Reading a minibinder interface through its substitutions

A phenylalanine, seated beside a leucine near the start of a helix, marks the site on our target, a nucleotidyltransferase domain-containing protein from Acidobacteriota.

Target sequence: MPAETYEKIVALCRKYRIRELSLFGSRVRGDFNDASDYDFLVDFFPDARIGLFEFSGIQIELQDMLGHRVDLVPKIGLKPIIKNRVLSEAKIIYEG

Starting minibinder, 64 residues: MTRRERIIELAKENAREFYELLKQGFPREAPGALNDIRERGLDPNDPDDIDAFIRELERIEAAQ

Predicted starting complex, target first:
């Protein structure tokens, strides 16, 4: 990941009170191509008041930074059937 | 399309996705998304209220 893009992601995480942002899915496993989506796992500080518009705004900012579609998944919203797999492969890119 | 318009369109898709997942018994949520719906006096488990919320998002977009 280019250093300038990483700096923008760090700033985004601070702005929205993100506690942890992780990459998972094909971009972590290495089975992606240039058209593949980015899958992010996000966890917010308890005092973050993230509504639907703020959440979608984070998603759009990441898409603009990365040039690809972004799937943004709250850690609390992981389905139980896939939770262990996602958490085991996830790589933390920001920890606040 | 402006950045704000893109955000509103994605918020509508996220709201619809949440509604579809509820119908399948697999809730997917952004931490505050249900609060937006509830703060408007709507029930996020009622399909008519999800539709009303989506219409309100469309009004907000038109007012920008």
């Amino acid at each position: 990941m280019p250093a300038e893009t990483y700096e923008k992601i760090v700033a985004l995480c601070r702005k929205y009170r993100i506690r942890e942002l992780s990459l998972f899915g094909s971009r972590v496993r290495g089975d992606f191509n240039d058209a593949s989506d980015y899958d992010f796992l996000v966890d917010f500080f308890p005092d973050a008041r993230i509504g639907l518009f703020e959440f979608s705004g984070i998603q759009i900012e990441l898409q603009d930074m990365l040039g690809h579609r972004v799937d943004l998944v709250p850690k609390i919203g992981l389905k139980p059937i896939i939770k262990n797999r996602v958490l085991s492969e996830a790589k933390i890119i920001y920890e606040g | 399309m402006t950045r704000r318009e893109r955000i509103i369109e994605l918020a509508k898709e996220n709201a619809r996705e949440f509604y579809e997942l509820l119908k399948q018994g697999f809730p997917r949520e952004a931490p505050g998304a249900l609060n937006d719906i509830r703060e408007r006096g709507l029930d996020p488990n009622d399909p008519d209220d999800i539709d009303a919320f989506i219409r309100e998002l469309e009004r907000i977009e038109a007012a920008q």

Every structure and every shift in binding described here comes from computation, with nothing measured.

The binder's first helix lays Ile7, Leu10 and Ala11 along the target helix carrying Leu52, Phe53 and Ile60, while binder Arg3 and Arg6 form salt bridges with target Asp64. Its second and third helices also meet target Leu52. Each candidate makes substitutions in the binder and is compared with the baseline, the best design so far.

What happens on changing leucine 10 to asparagine and alanine 33 to tyrosine?

Prediction: The candidate ranks about level with the baseline and is set aside. On the first helix, Leu10 rests against target Ser56, Gln59 and Ile60, while Asn10 hydrogen-bonds to Gln59 and the Ser56 backbone. On the second, Tyr33 keeps target Leu52 and adds Gly51 and a backbone bond to Ile50. Extra hydrogen bonds need not bring a net gain.

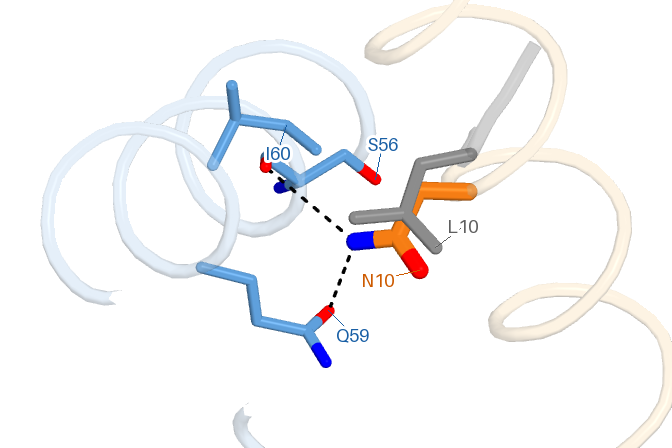
Leucine 10 to asparagine, with the old side chain gray, the new one orange and target Ser56, Gln59 and Ile60 blue. These views use one predicted model apiece and draw its polar contacts as dashes; the text goes by what most predictions agree on, which may be fewer bonds.

How does asparagine 14 to histidine fare?

Prediction: Computed binding holds about steady, so Asn14 stays. This first-helix asparagine hydrogen-bonds to target Ser56 and Gln59. Histidine keeps the Gln59 bond and swaps the other for contact with target Phe55, apparently an even trade.

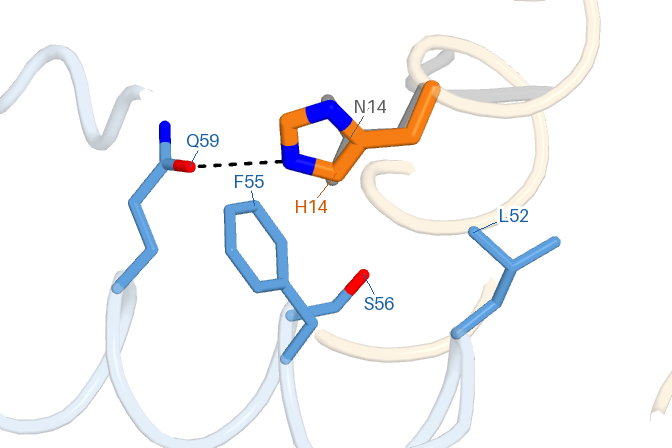
Asparagine 14 to histidine, beside target Leu52, Phe55, Ser56 and Gln59.

What about arginine 40 to methionine with isoleucine 60 to methionine?

Prediction: The pair scores about the same and is not kept. Position 40, on the second helix, loses a glancing contact with target Phe53. Binder Met60, on the third, reaches that ring where isoleucine has no lasting contact.

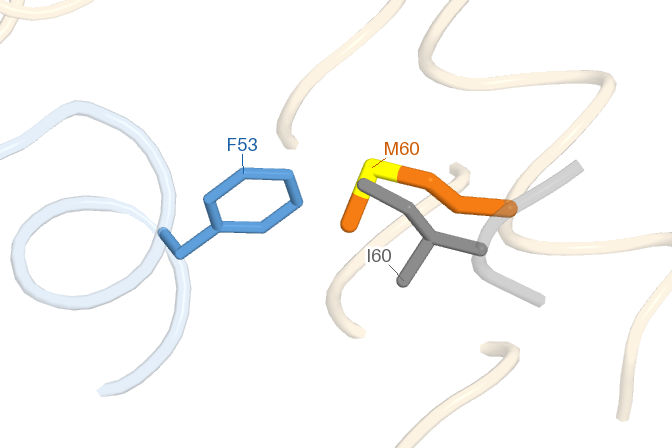
Binder isoleucine 60 to methionine, beside target Phe53.

Where do leucine 10 to threonine, asparagine 14 to tyrosine and glycine 32 to phenylalanine lead?

Prediction: The ranking hardly moves, and the baseline stands. Tyr14 lies against target Phe55 and Ser56 while still bonding to Gln59. On the second helix, Phe32 covers a patch including target Phe44, Ile50 and Phe55, where glycine only grazes the surface. Thr10 gives up target Gln59 and Ile60, so gains and losses may cancel.

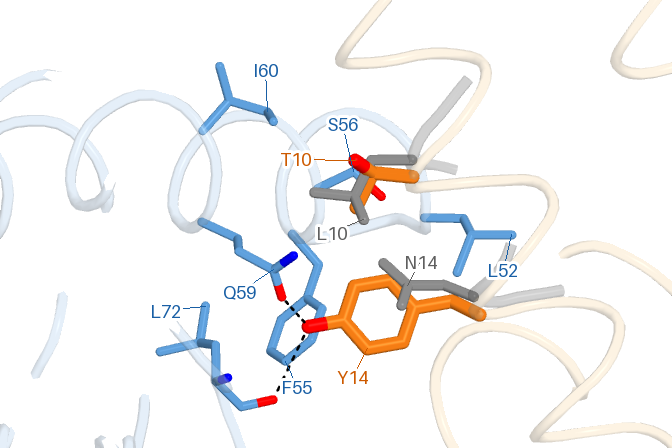
Asparagine 14 to tyrosine and leucine 10 to threonine, near target Phe55, Ser56, Gln59 and Ile60.

What follows from arginine 28 to glutamate and isoleucine 54 to leucine?

Prediction: They are predicted to be harmless but no help, and neither is kept. Loop position 28 and third-helix position 54 lack stable target contacts before and after, which probably explains the tie.

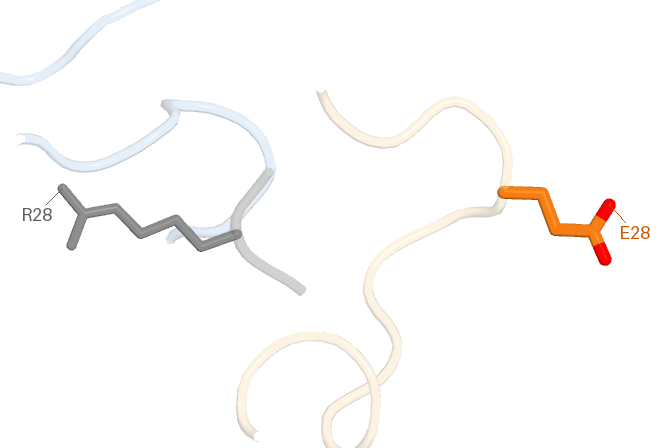
Arginine 28 to glutamate, with the old binder overlaid on the new pose and no target residue near enough to draw.

How do glycine 32 to leucine, asparagine 35 to phenylalanine and glutamate 61 to methionine fare together?

Prediction: This candidate scores above the baseline and replaces it. On the second helix, Leu32 now presses against target Ile50 and Phe55, and Phe35 meets target Arg49, Ile50 and Gly51 where asparagine has no steady partner. Third-helix position 61 stays out of contact. Binder Asp36 also loses its close approach to the like-charged target Glu54. Burying nonpolar surface plausibly helps, though no single substitution can take the credit.

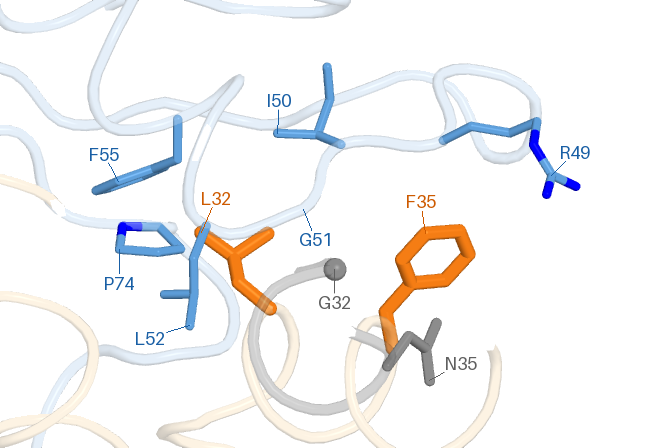
Glycine 32 to leucine and asparagine 35 to phenylalanine, near target Arg49, Ile50, Gly51 and Phe55.

What does phenylalanine 18 to isoleucine do?

Prediction: Computed binding goes up sharply, and Ile18 joins the baseline. Both side chains touch target Leu52 from the first helix. Elsewhere, binder Pro31 moves from target Ile76 to Val73 and Gly77, and binder Phe35 gains target Phe44, while binder Glu29 and Leu32 shed contacts. The smaller residue may let the second helix settle differently, but its own contact does not explain the gain.

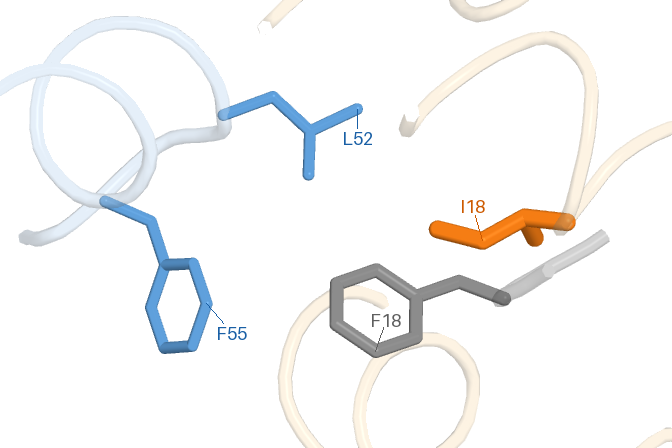
Phenylalanine 18 to isoleucine, beside target Leu52 and Phe55.

What comes of changing glutamate 29 to arginine?

Prediction: The candidate ranks lower, so Glu29 stays. From a binder loop, glutamate forms a salt bridge with target Lys79. Arginine still touches that lysine but brings a like charge, a likely cost despite a new bridge between binder Glu13 and target Arg69.

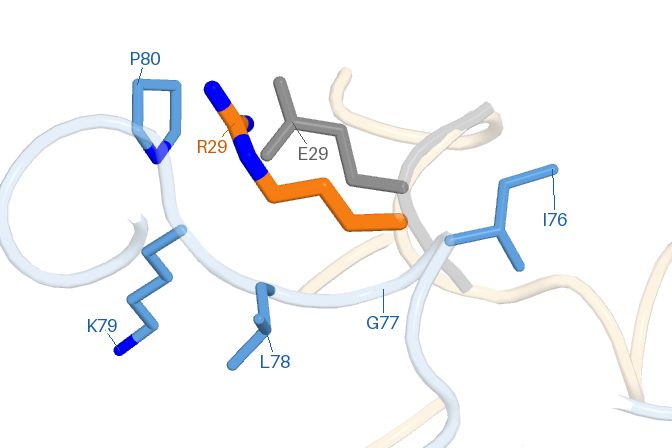
Glutamate 29 to arginine near target Gly77, Lys79 and Pro80, with the old binder overlaid on the new pose.

How does the binder respond to isoleucine 60 to leucine?

Prediction: It scores far below the baseline, and isoleucine remains. Binder Ile60 by now touches target Leu52 and Phe53, whereas leucine keeps only Phe53. Among other shifts, the backbone bond from binder Ala11 to target Ser56 disappears. Side-chain shape may matter now that this position is engaged, as it is not in the earlier baseline that tolerates methionine.

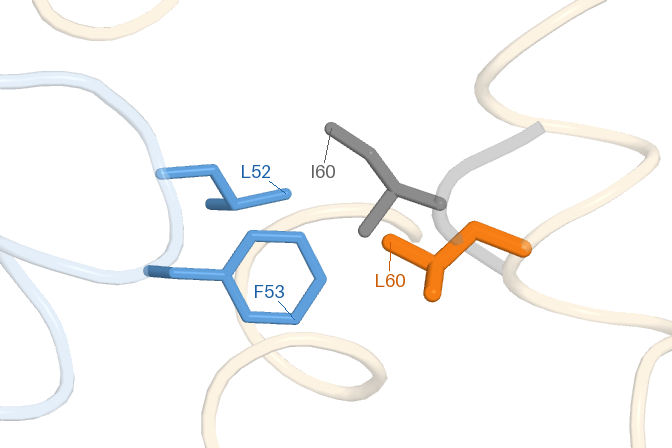
Binder isoleucine 60 to leucine, beside target Leu52 and Phe53.

What if asparagine 14 to histidine comes with leucine 34 to arginine?

Prediction: Computed binding goes down, and both are dropped. His14 trades the bond to target Ser56 for contact with Leu52 and Phe55. Second-helix Leu34 brushes target Gly77, while arginine finds no steady partner. Binder Pro31 and Phe35 lose target Val73 and Pro74 respectively, which suggests a disturbed second helix.

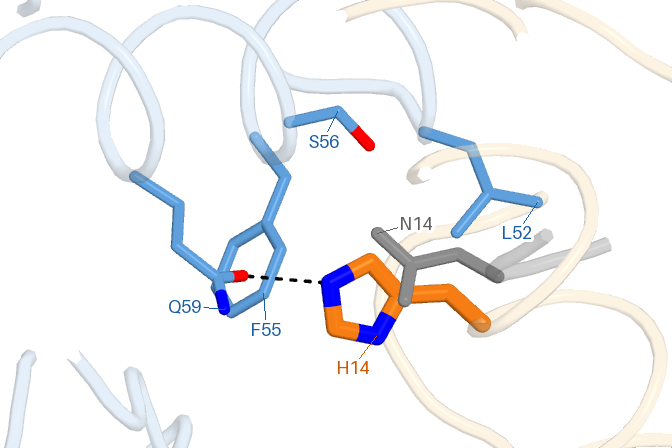
Asparagine 14 to histidine, near target Leu52, Phe55, Ser56 and Gln59.

What is the effect of arginine 6 to histidine plus alanine 11 to leucine?

Prediction: The pair ranks far lower and is discarded. In the baseline, Arg6 bridges to target Asp64, and Ala11 sits against target Phe53 and Ser56. The candidate cannot be placed reliably, so its contacts are unknown. A lost charge and crowding at position 11 are both possible causes.

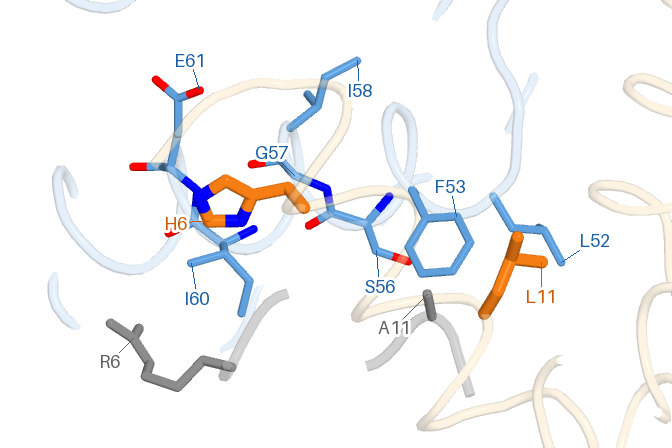
Alanine 11 to leucine and arginine 6 to histidine, overlaid on the earlier design's pose near target Phe53, Ser56 and Ile60.

Where does glutamate 39 to aspartate rank?

Prediction: It scores below the baseline, which keeps Glu39. This second-helix glutamate hydrogen-bonds to the backbone of target Ile50. Aspartate leans on target Arg49 instead, perhaps because it is one carbon too short to make the bond.

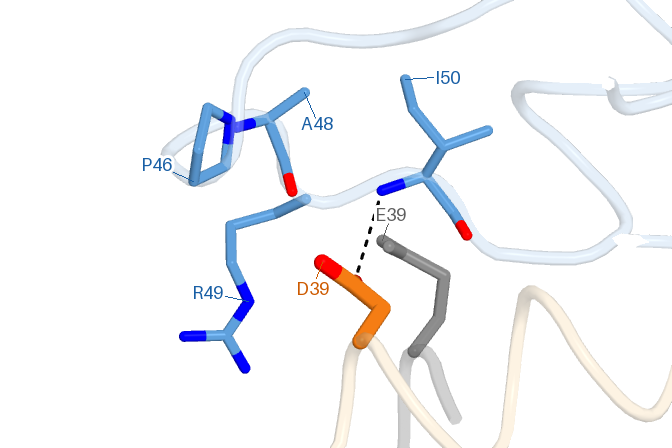
Glutamate 39 to aspartate, near target Ala48, Arg49 and Ile50.

What about combining arginine 3 to leucine, asparagine 14 to histidine and aspartate 36 to tyrosine?

Prediction: The set is predicted to be harmful and is left behind. His14 touches target Leu52, and second-helix Tyr36 adds target Gly51 to its Leu52 contact. Leu3 cannot keep the salt bridge with target Asp64, a plausible cause that this candidate does not isolate.

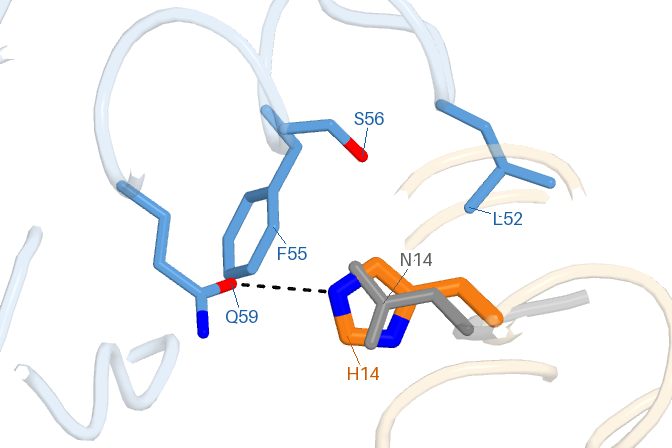
Asparagine 14 to histidine, with target Leu52, Phe55, Ser56 and Gln59.

What happens with proline 31 to leucine, phenylalanine 35 to histidine and glutamate 39 to asparagine?

Prediction: Computed binding goes down steeply, so the baseline holds. The binder shifts on the target. Leu31 loses proline's contacts with target Val73 and Gly77, and His35 keeps target Phe44 but loses Ile50, Pro74 and Ile76. Asn39 bonds to the backbone of target Ala48 in place of Ile50. Together they seem to loosen the second helix's nonpolar fit.

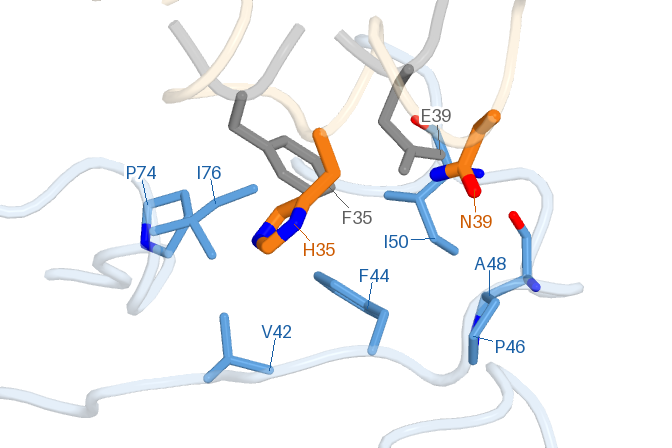
Phenylalanine 35 to histidine and glutamate 39 to asparagine, near target Phe44, Ala48, Ile50 and Pro74.

How does arginine 38 to phenylalanine compare?

Prediction: It ranks much lower and is not adopted. Second-helix Arg38 lies against target Ile76, while phenylalanine makes no lasting contact, and binder Pro31 and Asp36 lose target Val73 and Leu52 respectively. Arginine's long, flexible chain may reach where a rigid ring cannot.

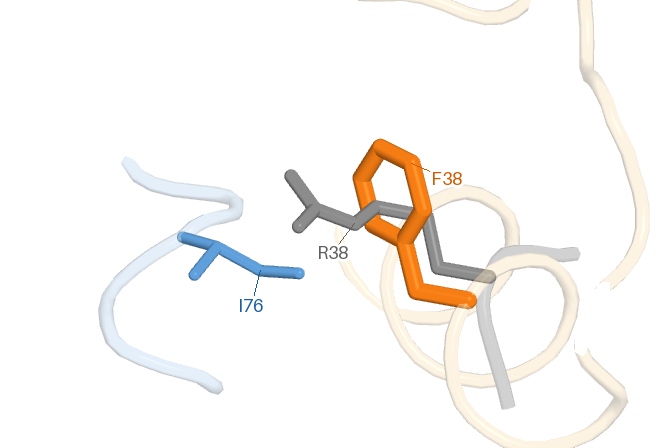
Arginine 38 to phenylalanine, beside target Ile76.

What does arginine 6 to leucine do?

Prediction: It is predicted to be very harmful, so Arg6 stays. Arginine both rests on target Ile60 and pairs with Asp64, whereas leucine merely skims Ile60. Length and positive charge both appear useful here.

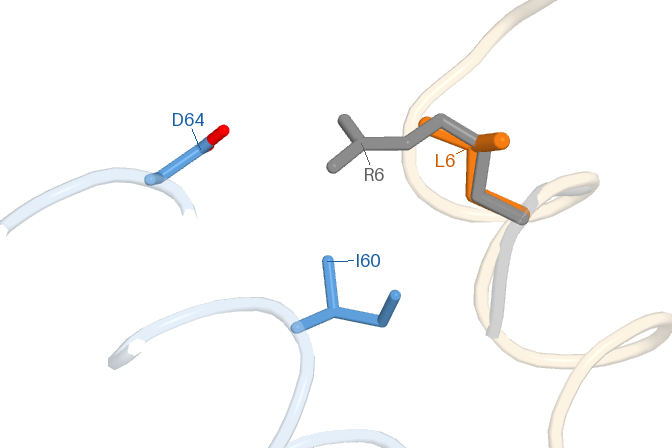
Arginine 6 to leucine, beside target Ile60 and Asp64.

What if asparagine 14 to histidine accompanies glutamate 39 to glutamine?

Prediction: The pair ranks higher and enters the baseline. His14 keeps the bond to target Gln59 and exchanges the Ser56 bond for contact with Leu52, which binder Ala11 also regains. Gln39 preserves the bond to the target Ile50 backbone, possibly at a lower cost of shedding water than charged glutamate. Histidine alone is neutral in the starting design, but neither substitution is isolated in this baseline.

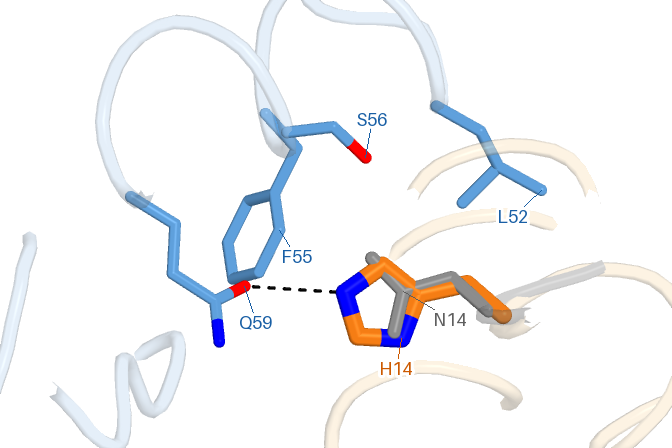
Asparagine 14 to histidine, among target Leu52, Phe55, Ser56 and Gln59.

How do proline 31 to alanine and aspartate 36 to tyrosine fare?

Prediction: They score far below the baseline and are dropped. Pro31 nestles against target Val73, Pro74, Gly77 and Leu78, none of which alanine holds. Tyr36 loses aspartate's contact with target Leu52 and only grazes Ile50 and Gly51. Either loss could contribute.

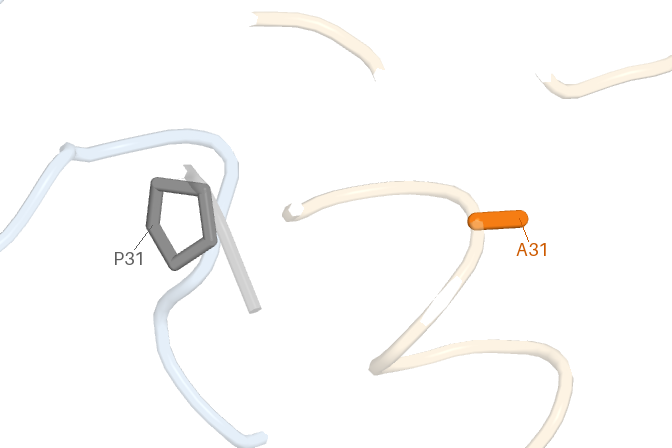
Proline 31 to alanine, with the old binder overlaid on the new pose and no target residue near enough to draw.

The best design overall carries histidine 14, isoleucine 18, leucine 32, phenylalanine 35, glutamine 39 and methionine 61. It ranks far higher than the start, and its interface is predicted with confidence.

Final sequence: MTRRERIIELAKEHAREIYELLKQGFPREAPLALFDIRQRGLDPNDPDDIDAFIRELERIMAAQ

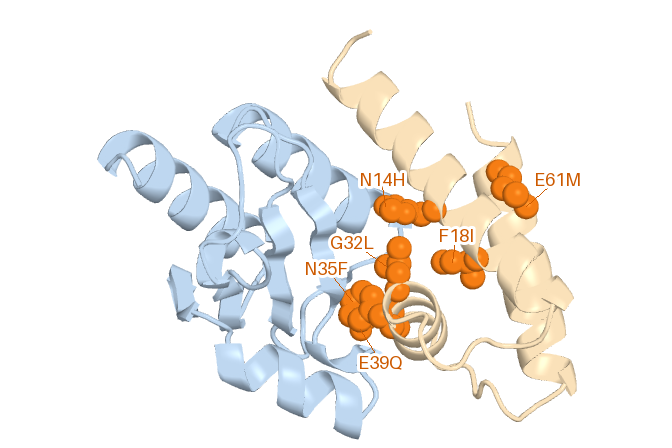
The final complex, with the target pale blue, the binder pale orange and side chains that differ from the start as orange spheres.

On the binder's first helix, the predictions favor long, positive side chains at positions 3 and 6 facing target Asp64, with the clearest evidence for Arg6. Binder Ile7, Leu10 and a small Ala11 follow the target helix, and position 14 offers a hydrogen bond to target Gln59. Around target Leu52 and Phe53, shape seems to count: isoleucine is preferred to phenylalanine at binder position 18 and to leucine at 60.

On the second helix, they favor Pro31 against target Val73 and Gly77, nonpolar Leu32 and Phe35 over target Phe55, Phe44 and Ile50, Arg38 along target Ile76, and a polar residue at 39 long enough to reach the target Ile50 backbone. Support for positions 31, 32 and 35 comes only from combined substitutions. The predictions argue against replacing the contacting arginines with nonpolar residues, shortening position 39, or placing a positive charge at binder position 29 beside target Lys79.